The most distinctive feature of this site is a lysine that the binder surrounds from both chains, on a helical face where acidic and basic side chains alternate. It belongs to a nucleotidyltransferase domain-containing protein from Archaea, and the binder is an antibody Fv. The structures and the binding effects described here were all computed; none was measured.

Target sequence: MCLYAWEGVKLISQVHPLIFEAEYNRRKEILKDKNLAVMLNDFKNTLKSKCYMLLIFGSYAKKTQTKNSDIDLMFIVPDGKEELFEKDVHRAAKSLPLSIHELVFSEKQFLEMVDAKKSNVGQEALKNNIILYGIETYYEMI

Starting Fv, heavy chain (HC) then light chain (LC): VH: EVQLQQSGAELVKPGASVKLSCTASGFSPTRPYSHWVKQRPEQGLEWIGRINLFDGDTRYDPKFQGKATITADTSSNSAYLQVSSLTSEDTAVYYCARAGKPRFALGYWGQGTSVTVSS VL: DIQMTQTTSSLSASLGDRVTISCRASQDVDDFLNWYQQKPDGTVKLLIYYTSTLQSGVPSRFSGSGSGTDYSLTISNLEQEDVATYFCQQVEDYPYTFGGGTKLEIK

Co-folded model of the target and the binder:
Amino acid sequence: MCLYAWEGVKLISQVHPLIFEAEYNRRKEILKDKNLAVMLNDFKNTLKSKCYMLLIFGSYAKKTQTKNSDIDLMFIVPDGKEELFEKDVHRAAKSLPLSIHELVFSEKQFLEMVDAKKSNVGQEALKNNIILYGIETYYEMI
Amino acid sequence: EVQLQQSGAELVKPGASVKLSCTASGFSPTRPYSHWVKQRPEQGLEWIGRINLFDGDTRYDPKFQGKATITADTSSNSAYLQVSSLTSEDTAVYYCARAGKPRFALGYWGQGTSVTVSS
Amino acid sequence: DIQMTQTTSSLSASLGDRVTISCRASQDVDDFLNWYQQKPDGTVKLLIYYTSTLQSGVPSRFSGSGSGTDYSLTISNLEQEDVATYFCQQVEDYPYTFGGGTKLEIK
């Protein structure tokens, strides 16, 4: 069972309810893409763990994708679970008829990338993403 | 772009220990797995173990438990292999390798360090 | 522990040939199977990971296939630079064991 941080602490500190509404609307809009909707349903049904966050970033998040663009995905998982989860995701992604570029990081790895001085994929994903799964958890983490 | 530089050849006596080093340049902190591989003369590759540089977690092939110790120094981007109680069976080339994308593929290899155990 | 077997230890072929190197696992490795090339000078490079995904920079004449316990590396249009020993490695479960290697020579 995936246990998240106390929700009341997050609401008190910084997260405005309108931010969550905006994120739900952004997710709803991008999931009008049938390929992404099928992909997300497949991950929900086949991945062993429900304890992850899933971001789409890159061209799909920027709405600059072409027919030949890879689907750039970032999974963020609890510390210590990244190695096994990466195998599950790789297997699930390869079984889909989609060009997926999946990345898997622990929460610690993601936060370290965000704080790093050198430009990196974590900073790119932070700057331009759409959260497909785990919206509230994502905002609790950052 | 990642390059692995291993320490130089070692000639050592039986019963001693040796500590080999592997230093990464161009390393990304998001790829923290460092592996060690043994190759005896005219033999195949044997996986010894690996370390996660983030948290120090190690995994070993059981036949190297107690014989090999893998450590790391994240500040210098270095991994180390110590081989103890050396015998002639430990004469080999020892490779370090780093996982690339993905974590289960050894995308980067060092040049190898020759260890000769001679009585 | 998962044992990896490459029954062919040595293989000779001519330039331009198509060669296939086999690797068998003692149990299903669920496509978590990599291939490496070791040149005569000792240099080791990753060729293929997850059965069939070609590593960046590897010529397209290399390909991988298989499933379950049986896997293969195929080299089409053999070139002199392909003289090497080829190793499979399973990465399904620790320890991440290698096959015994297949040495490829040009006649």
């Amino acid at each position: 069972m995936c246990l998240y941080a106390w929700e009341g602490v997050k609401l008190i500190s910084q997260v405005h309810p309108l931010i969550f509404e905006a994120e739900y609307n952004r997710r709803k809009e991008i999931l009008k893409d049938k390929n992404l909707a099928v992909m997300l349903n497949d991950f929900k049904n086949t991945l062993k763990s429900k304890c992850y966050m899933l971001l789409i970033f890159g061209s799909y998040a920027k709405k600059t994708q072409t027919k030949n663009s890879d689907i750039d995905l970032m999974f963020i998982v609890p510390d210590g679970k990244e190695e096994l989860f990466e195998k599950d995701v790789h297997r699930a992604a390869k079984s889909l008829p989609l060009s997926i570029h999946e990345l898997v990081f622990s929460e610690k790895q993601f936060l370290e990338m965000v704080d790093a001085k050198k430009s990196n994929v974590g900073q790119e994903a932070l700057k331009n993403n759409i959260i497909l799964y785990g919206i509230e958890t994502y905002y609790e983490m950052i | 772009e990642v390059q692995l530089q291993q320490s130089g050849a070692e000639l050592v006596k039986p019963g001693a220990s040796v500590k080999l080093s592997c230093t990464a340049s161009g390393f990304s902190p998001t790829r923290p797995y460092s592996h060690w591989v043994k190759q005896r003369p005219e033999q195949g590759l044997e996986w010894i173990g690996r370390i996660n540089l983030f948290d120090g977690d190690t995994r070993y092939d059981p036949k190297f438990q107690g014989k090999a110790t893998i450590t790391a120094d994240t500040s210098s981007n270095s991994a180390y292999l110590q081989v103890s109680s050396l015998t002639s069976e430990d004469t080999a080339v020892y490779y370090c390798a780093r996982a690339g994308k993905p974590r289960f593929a050894l995308g980067y290899w060092g040049q190898g360090t020759s260890v000769t155990v001679s009585s | 522990d998962i044992q990896m077997t490459q029954t062919t230890s040595s293989l000779s072929a001519s330039l331009g040939d198509r060669v296939t190197i086999s690797c068998r696992a003692s149990q299903d490795v669920d496509d978590f199977l990599n291939w490496y090339q070791q040149k005569p000078d000792g240099t080791v490079k990753l060729l293929i990971y997850y059965t069939s995904t070609l590593q960046s920079g590897v010529p397209s004449r290399f390909s991988g296939s298989g499933s379950g316990t049986d896997y293969s590396l195929t080299i089409s249009n053999l070139e002199q630079e392909d003289v090497a020993t080829y190793f499979c490695q399973q990465v399904e479960d620790y320890p991440y064991t290698f096959g015994g290697g297949t040495k490829l020579e040009i006649k």

Numbering runs sequentially along each chain, and residues without an HC or LC prefix belong to the target. The lysine is Lys87. In the starting model HC Phe104 and LC Phe32 packed against it, LC Tyr96 hydrogen-bonded to it, and the backbones of LC Val91 and LC Glu92 did the same. Around it, HC Arg103 paired with Glu86, HC Arg50 with Glu83, and LC Asp30 with Arg91.

### Step 1: LC Tyr50→Phe

LC Tyr50, in CDR-L2, packed on His90 and Lys94. The mutation removed only its hydroxyl. The LC Tyr50→Phe variant's affinity for the target was predicted to be maintained, and the parent stayed as it was. Phe50 packed on the same two residues. LC Thr53 lost its hydrogen bond to Lys94, while LC Asp31 gained a salt bridge there. The ring probably mattered more than the hydroxyl.

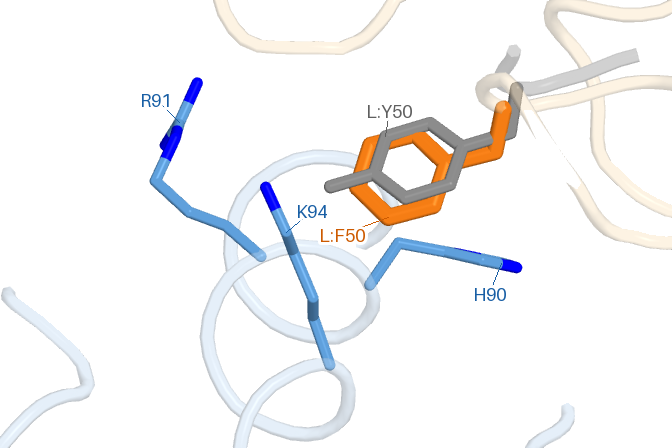
LC Tyr50→Phe beside His90, Arg91 and Lys94, with the old side chain in gray, the new one in orange and target residues in blue. Only one of the repeated predictions is pictured each time, with dashes for its possible hydrogen bonds; the description keeps to bonds found in a majority of the models.

### Step 2: LC Thr53→Arg/LC Asp93→His/LC Tyr94→Asp

LC Thr53 hydrogen-bonded to Lys94, LC Asp93 had no steady contact, and LC Tyr94 packed on and hydrogen-bonded to Glu83. Predicted binding after the triple mutation was the same, so the parent was kept. Arg53 formed a salt bridge with Glu102, but Asp94 lost Glu83, and two hydrogen bonds to Lys87 disappeared. The new charge pair may have offset those losses, though the mutations were not separated.

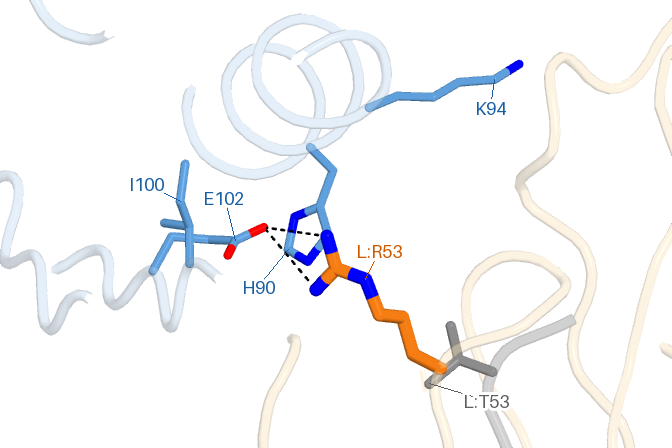
LC Thr53→Arg, with His90, Lys94, Ile100 and Glu102 of the target.

### Step 3: LC Phe32→Asp

LC Phe32, in CDR-L1, packed on Lys87. The mutation put a small acid in place of the ring. The mutant was classified as strongly affinity-reducing by prediction, and the parent was retained. The modelled complex was too uncertain to assign new contacts. A negative charge near Lys87 evidently did not make up for the lost aromatic bulk.

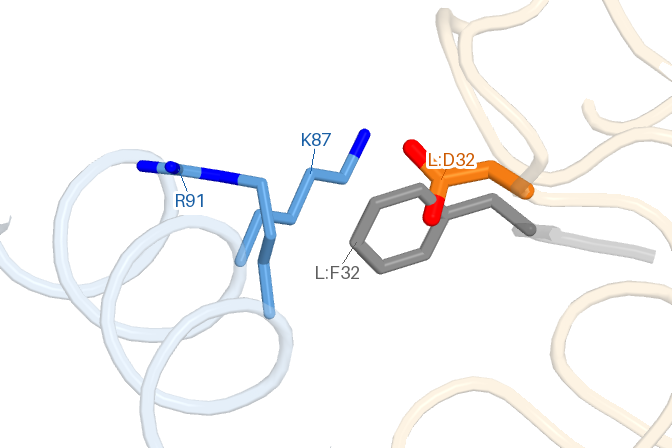
LC Phe32→Asp, with Lys87 and Arg91 of the target.

### Step 4: HC Arg31→Ser/HC Tyr33→Phe/LC Val91→Thr

HC Arg31 had no steady contact, HC Tyr33 packed on Glu83, and LC Val91 used its backbone to hydrogen-bond to Lys87. The triple variant's predicted affinity for the target was maintained, so the parent did not change. Phe33 still packed on Glu83 and Thr91 kept the backbone hydrogen bond, while Ser31 touched nothing steadily. The near-unchanged contacts fit the result, but it says little about any single mutation.

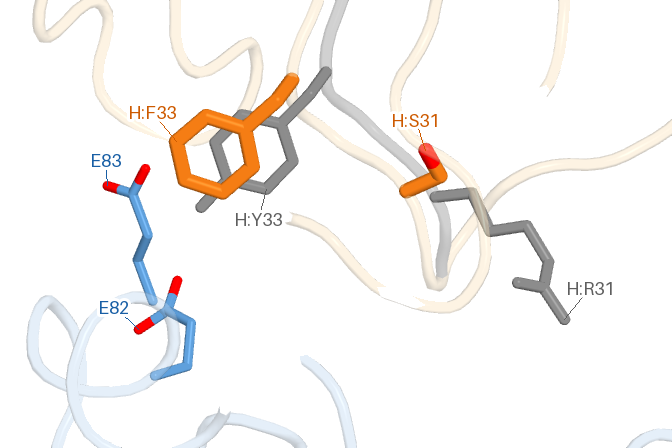
HC Tyr33→Phe and HC Arg31→Ser, with Glu82 and Glu83 of the target.

### Step 5: LC Tyr94→Ser

LC Tyr94, in CDR-L3, packed on Glu83 and hydrogen-bonded to it. Binding after LC Tyr94→Ser was predicted to be weaker, and the parent stood. Ser94 made no steady contact, and LC Tyr96 also lost its hydrogen bond to Lys87. HC Pro102 now packed on Glu86. Serine was probably too small to replace tyrosine's contacts with Glu83.

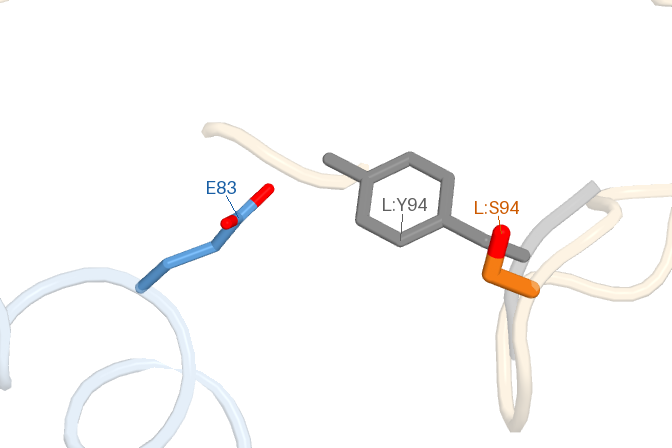
LC Tyr94→Ser, with Glu83 of the target.

### Step 6: HC Phe104→Met

HC Phe104, in CDR-H3, packed on Lys87 and His90. Methionine offered a flexible, non-aromatic side chain instead. The mutant's predicted classification was affinity-reducing, so the parent was kept. Met104 packed on Glu83 and Lys87 but no longer on His90. LC Tyr50 lost its packing on Lys94, though LC Asp31 gained a salt bridge to that lysine. Methionine probably could not replace the flat ring next to His90.

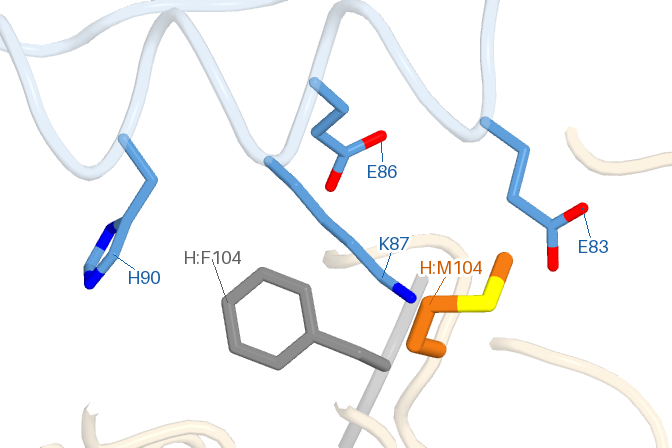
HC Phe104→Met, with Glu83, Glu86, Lys87 and His90 of the target.

### Step 7: HC Asn52→Ser/LC Asp30→Ser/LC Tyr94→Gly

HC Asn52 made only slight contact with Glu82, LC Asp30 packed on and formed a salt bridge with Arg91, and LC Tyr94 engaged Glu83. The triple variant's affinity for the target was predicted to decrease, and the parent was unchanged. None of the three new residues made a steady contact. HC Tyr33 gained a hydrogen bond to Glu82 and LC Tyr50 packed on Arg91. Losing both the charge pair and the tyrosine plausibly outweighed those gains, but their shares are unknown.

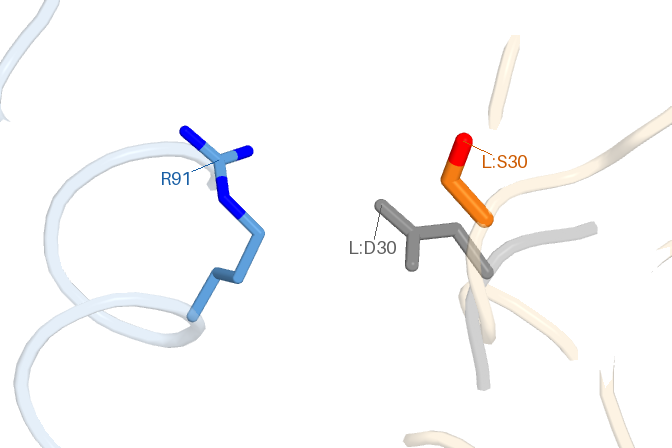
LC Asp30→Ser, with Arg91 of the target.

### Step 8: HC Phe104→Ile

This step returned to HC Phe104 and its packing on Lys87 and His90, now with a branched aliphatic side chain. Predicted binding after HC Phe104→Ile was much weaker, so phenylalanine remained in the parent. No reliable placement of the mutant complex emerged, leaving its contacts unknown. As with methionine, the missing aromatic ring is the likeliest reason.

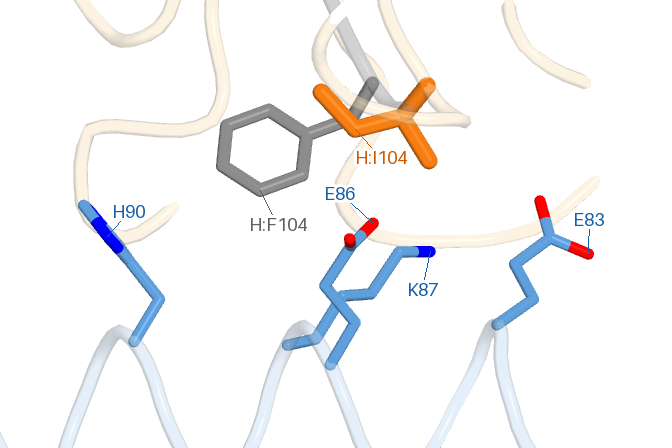
HC Phe104→Ile, with Glu83, Glu86, Lys87 and His90 of the target.

### Step 9: HC Phe54→Ile/LC Asp30→Asn/LC Phe32→Val

HC Phe54, in CDR-H2, packed on Glu112; LC Asp30 paired with Arg91; LC Phe32 packed on Lys87. The triple mutant was classified, by prediction, as strongly affinity-reducing, and the parent was retained. Its modelled pose was not dependable enough to read contacts from. Two rings and one negative charge were lost together, so the damage cannot be assigned to one position.

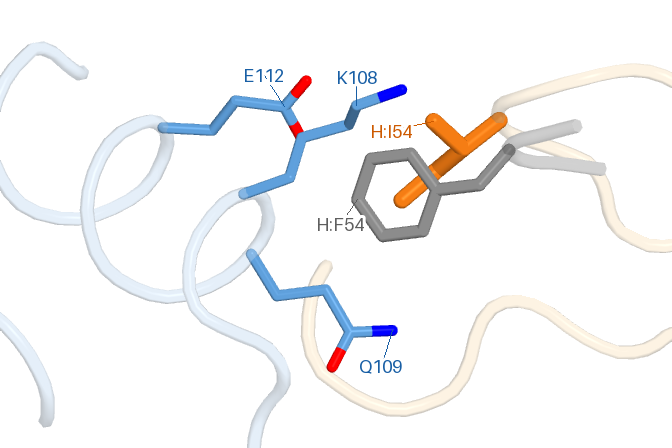
HC Phe54→Ile, with Lys108, Gln109 and Glu112 of the target.

### Step 10: LC Glu92→Asn

LC Glu92, in CDR-L3, hydrogen-bonded to Lys87 through its backbone. The LC Glu92→Asn variant's predicted affinity for the target was maintained, and the parent was left as it stood. Asn92 made the same backbone hydrogen bond. Because the side chain was not needed for that contact, its change probably cost little.

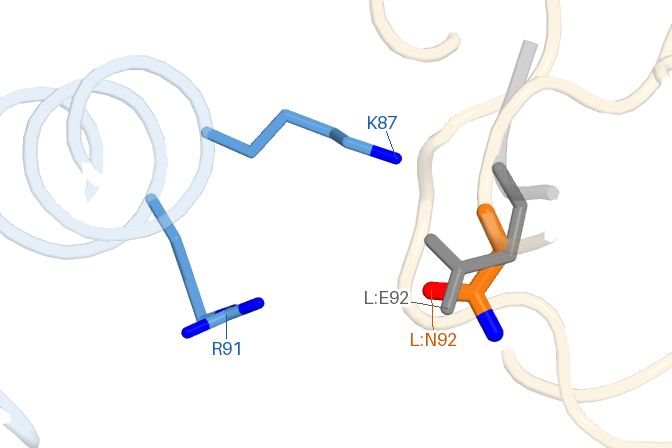
LC Glu92→Asn, with Lys87 and Arg91 of the target.

### Step 11: HC Tyr33→Phe

HC Tyr33, in CDR-H1, packed on Glu83. This mutation had appeared in step 4 and was now made alone. Binding after HC Tyr33→Phe was predicted to be stronger, and the variant became the new parent. Phe33 kept the packing on Glu83, and HC Pro102 now packed on Glu86. The hydroxyl was apparently dispensable, perhaps even costly to bury, though the contacts do not settle why step 4 showed no gain.

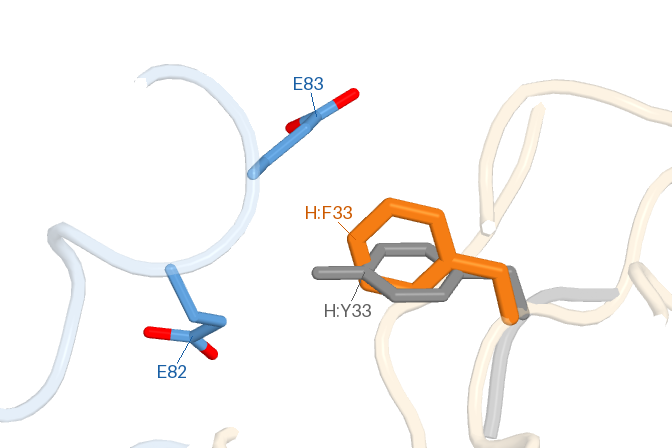
HC Tyr33→Phe, with Glu82 and Glu83 of the target.

### Step 12: HC Arg31→Ile/HC Phe54→Gly/LC Val91→Thr

In the new parent HC Arg31 still lacked a steady contact, HC Phe54 packed on Gln109 and Glu112, and LC Val91 held Lys87 through its backbone. The triple mutant's predicted classification was affinity-enhancing, and all three mutations were carried forward. Gly54 replaced packing with a backbone hydrogen bond to Lys108, Thr91 kept the bond to Lys87, and Ile31 touched nothing steadily. HC Phe104 also reached Glu86, while HC Pro102 left it. The large ring at 54 seems to have been expendable in this combination; no single mutation can take the credit.

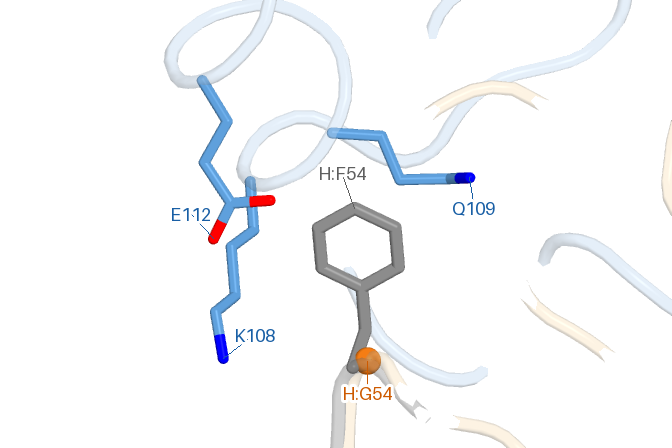
HC Phe54→Gly, with Lys108, Gln109 and Glu112 of the target.

### Step 13: LC Tyr50→Leu

LC Tyr50 still packed on His90 and Lys94. The LC Tyr50→Leu variant's affinity for the target was predicted to decrease, so the parent from step 12 stayed. Leu50 packed on both residues and added a backbone hydrogen bond to Lys94, while LC Thr53 lost its own bond to that lysine. Since phenylalanine had been tolerated here, the loss of aromaticity is a reasonable explanation.

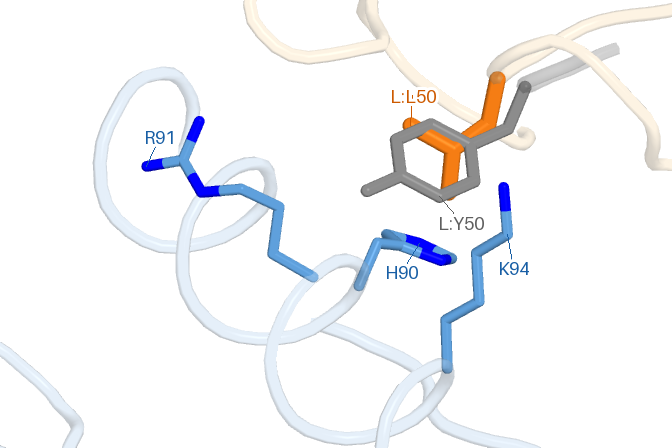
LC Tyr50→Leu, with His90, Arg91 and Lys94 of the target.

### Step 14: HC Pro102→Trp/HC Phe104→Ile/LC Thr91→Asp

HC Pro102 only grazed Glu86, HC Phe104 packed on Glu86, Lys87 and His90, and LC Thr91 made its backbone hydrogen bond to Lys87. Predicted binding after the triple mutation was much weaker, and the parent was kept. The complex could not be modelled with confidence, so its contacts are unknown. Isoleucine at 104 had been harmful alone and probably contributed; the effects of Trp102 and Asp91 remain unresolved.

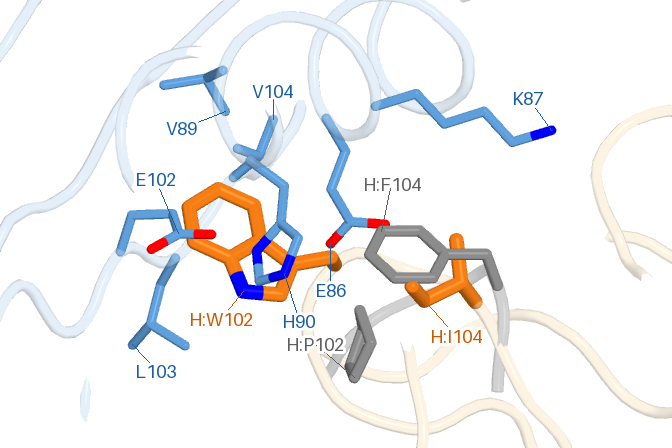
HC Pro102→Trp and HC Phe104→Ile laid onto the earlier design's pose, with Glu86, Lys87, Val89, His90, Glu102, Leu103 and Val104 of the target.

### Step 15: HC Arg103→Gln

HC Arg103, in CDR-H3, packed on Glu82, Glu83 and Glu86, formed a salt bridge with Glu86, and hydrogen-bonded to Gln109 and the backbone of Val104. The mutant was classified as affinity-reducing by prediction, and arginine stayed in the parent. Gln103 kept only its packing on Glu86 and its backbone hydrogen bond there. HC Lys101 picked up contacts with Val104 and Phe105. Neutral glutamine could not supply the positive charge this acidic patch appears to favor.

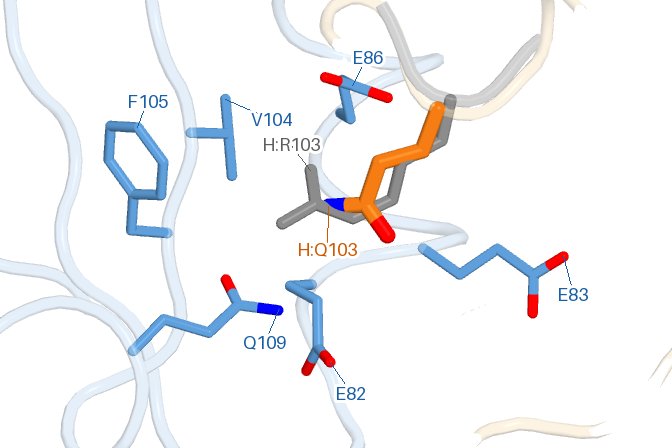
HC Arg103→Gln, with Glu82, Glu83, Glu86, Val104, Phe105 and Gln109 of the target.

### Step 16: HC Lys101→Gln

HC Lys101, in CDR-H3, packed on Leu103. The HC Lys101→Gln variant's affinity for the target was predicted to increase, and it became the parent. Gln101 packed on Leu103 and Phe105, and its side chain hydrogen-bonded to the backbone of Val104. LC Asp31 gained a salt bridge with Lys94, while LC Thr53 lost its bond to the same residue. A neutral polar side chain probably suited this strand better than a charged one.

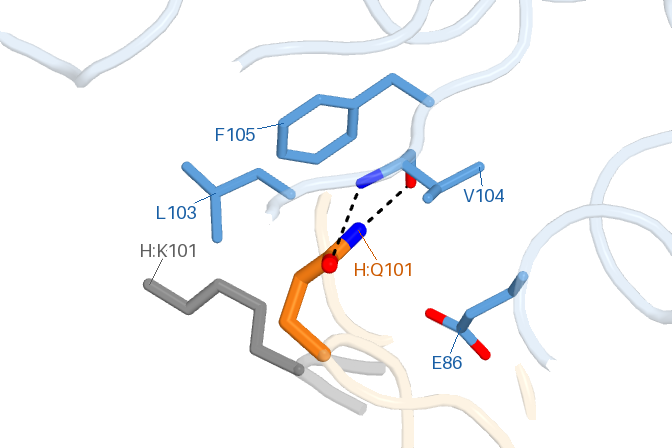
HC Lys101→Gln, with Glu86, Leu103, Val104 and Phe105 of the target.

### Step 17: LC Asp31→Gln

LC Asp31, in CDR-L1, formed a salt bridge with Lys94. Predicted binding after LC Asp31→Gln was the same, so the parent kept its aspartate. Gln31 made no steady contact, and LC Glu92 lost a salt bridge with Arg91. LC Thr53 regained its hydrogen bond to Lys94, which may have helped compensate for the missing charge pair.

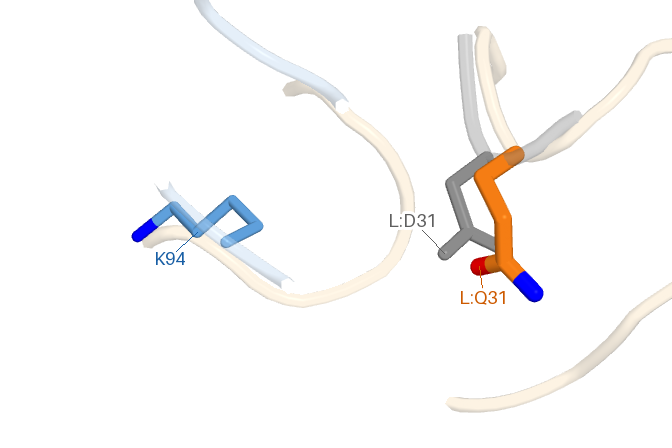
LC Asp31→Gln, with Lys94 of the target.

### The resulting design

The best design was the parent from step 16, carrying HC Arg31→Ile, HC Tyr33→Phe, HC Phe54→Gly, HC Lys101→Gln and LC Val91→Thr. Its predicted binding was far stronger than that of the starting Fv.

Final Fv, heavy chain then light chain: VH: EVQLQQSGAELVKPGASVKLSCTASGFSPTIPFSHWVKQRPEQGLEWIGRINLGDGDTRYDPKFQGKATITADTSSNSAYLQVSSLTSEDTAVYYCARAGQPRFALGYWGQGTSVTVSS VL: DIQMTQTTSSLSASLGDRVTISCRASQDVDDFLNWYQQKPDGTVKLLIYYTSTLQSGVPSRFSGSGSGTDYSLTISNLEQEDVATYFCQQTEDYPYTFGGGTKLEIK

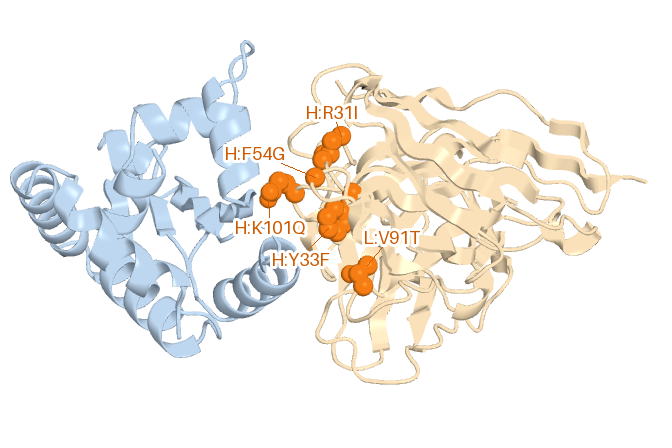
The whole final complex, target in pale blue and binder in pale orange, with side chains that differ from the start shown as orange spheres.

### What this target wants from a binder

The predictions favored aromatic side chains around Lys87 and His90. HC 104 wanted phenylalanine: methionine weakened predicted binding and isoleucine did far more harm. LC 32 also favored phenylalanine over aspartate, and valine there appeared only in a failing combination. LC 50 accepted tyrosine or phenylalanine, but not leucine without a loss.

Against the acidic patch, HC 103 favored arginine, and HC 33 favored phenylalanine when changed alone. LC 94 favored tyrosine over serine; aspartate was tolerated only alongside LC Thr53→Arg and LC Asp93→His. Along the strand, HC 101 favored glutamine over lysine.

Backbone contacts left more freedom. LC 92 accepted asparagine, and LC 91 accepted threonine within combinations, although aspartate there was part of a much weaker one. HC 54 accepted glycine in a favorable group. LC Asp31 could be replaced by glutamine. LC Asp30 is best kept for now, since both groups that lost it were predicted to bind worse, but it was never tested alone. Above all, the predictions advise against trading the rings at HC 104 and LC 32 for smaller side chains.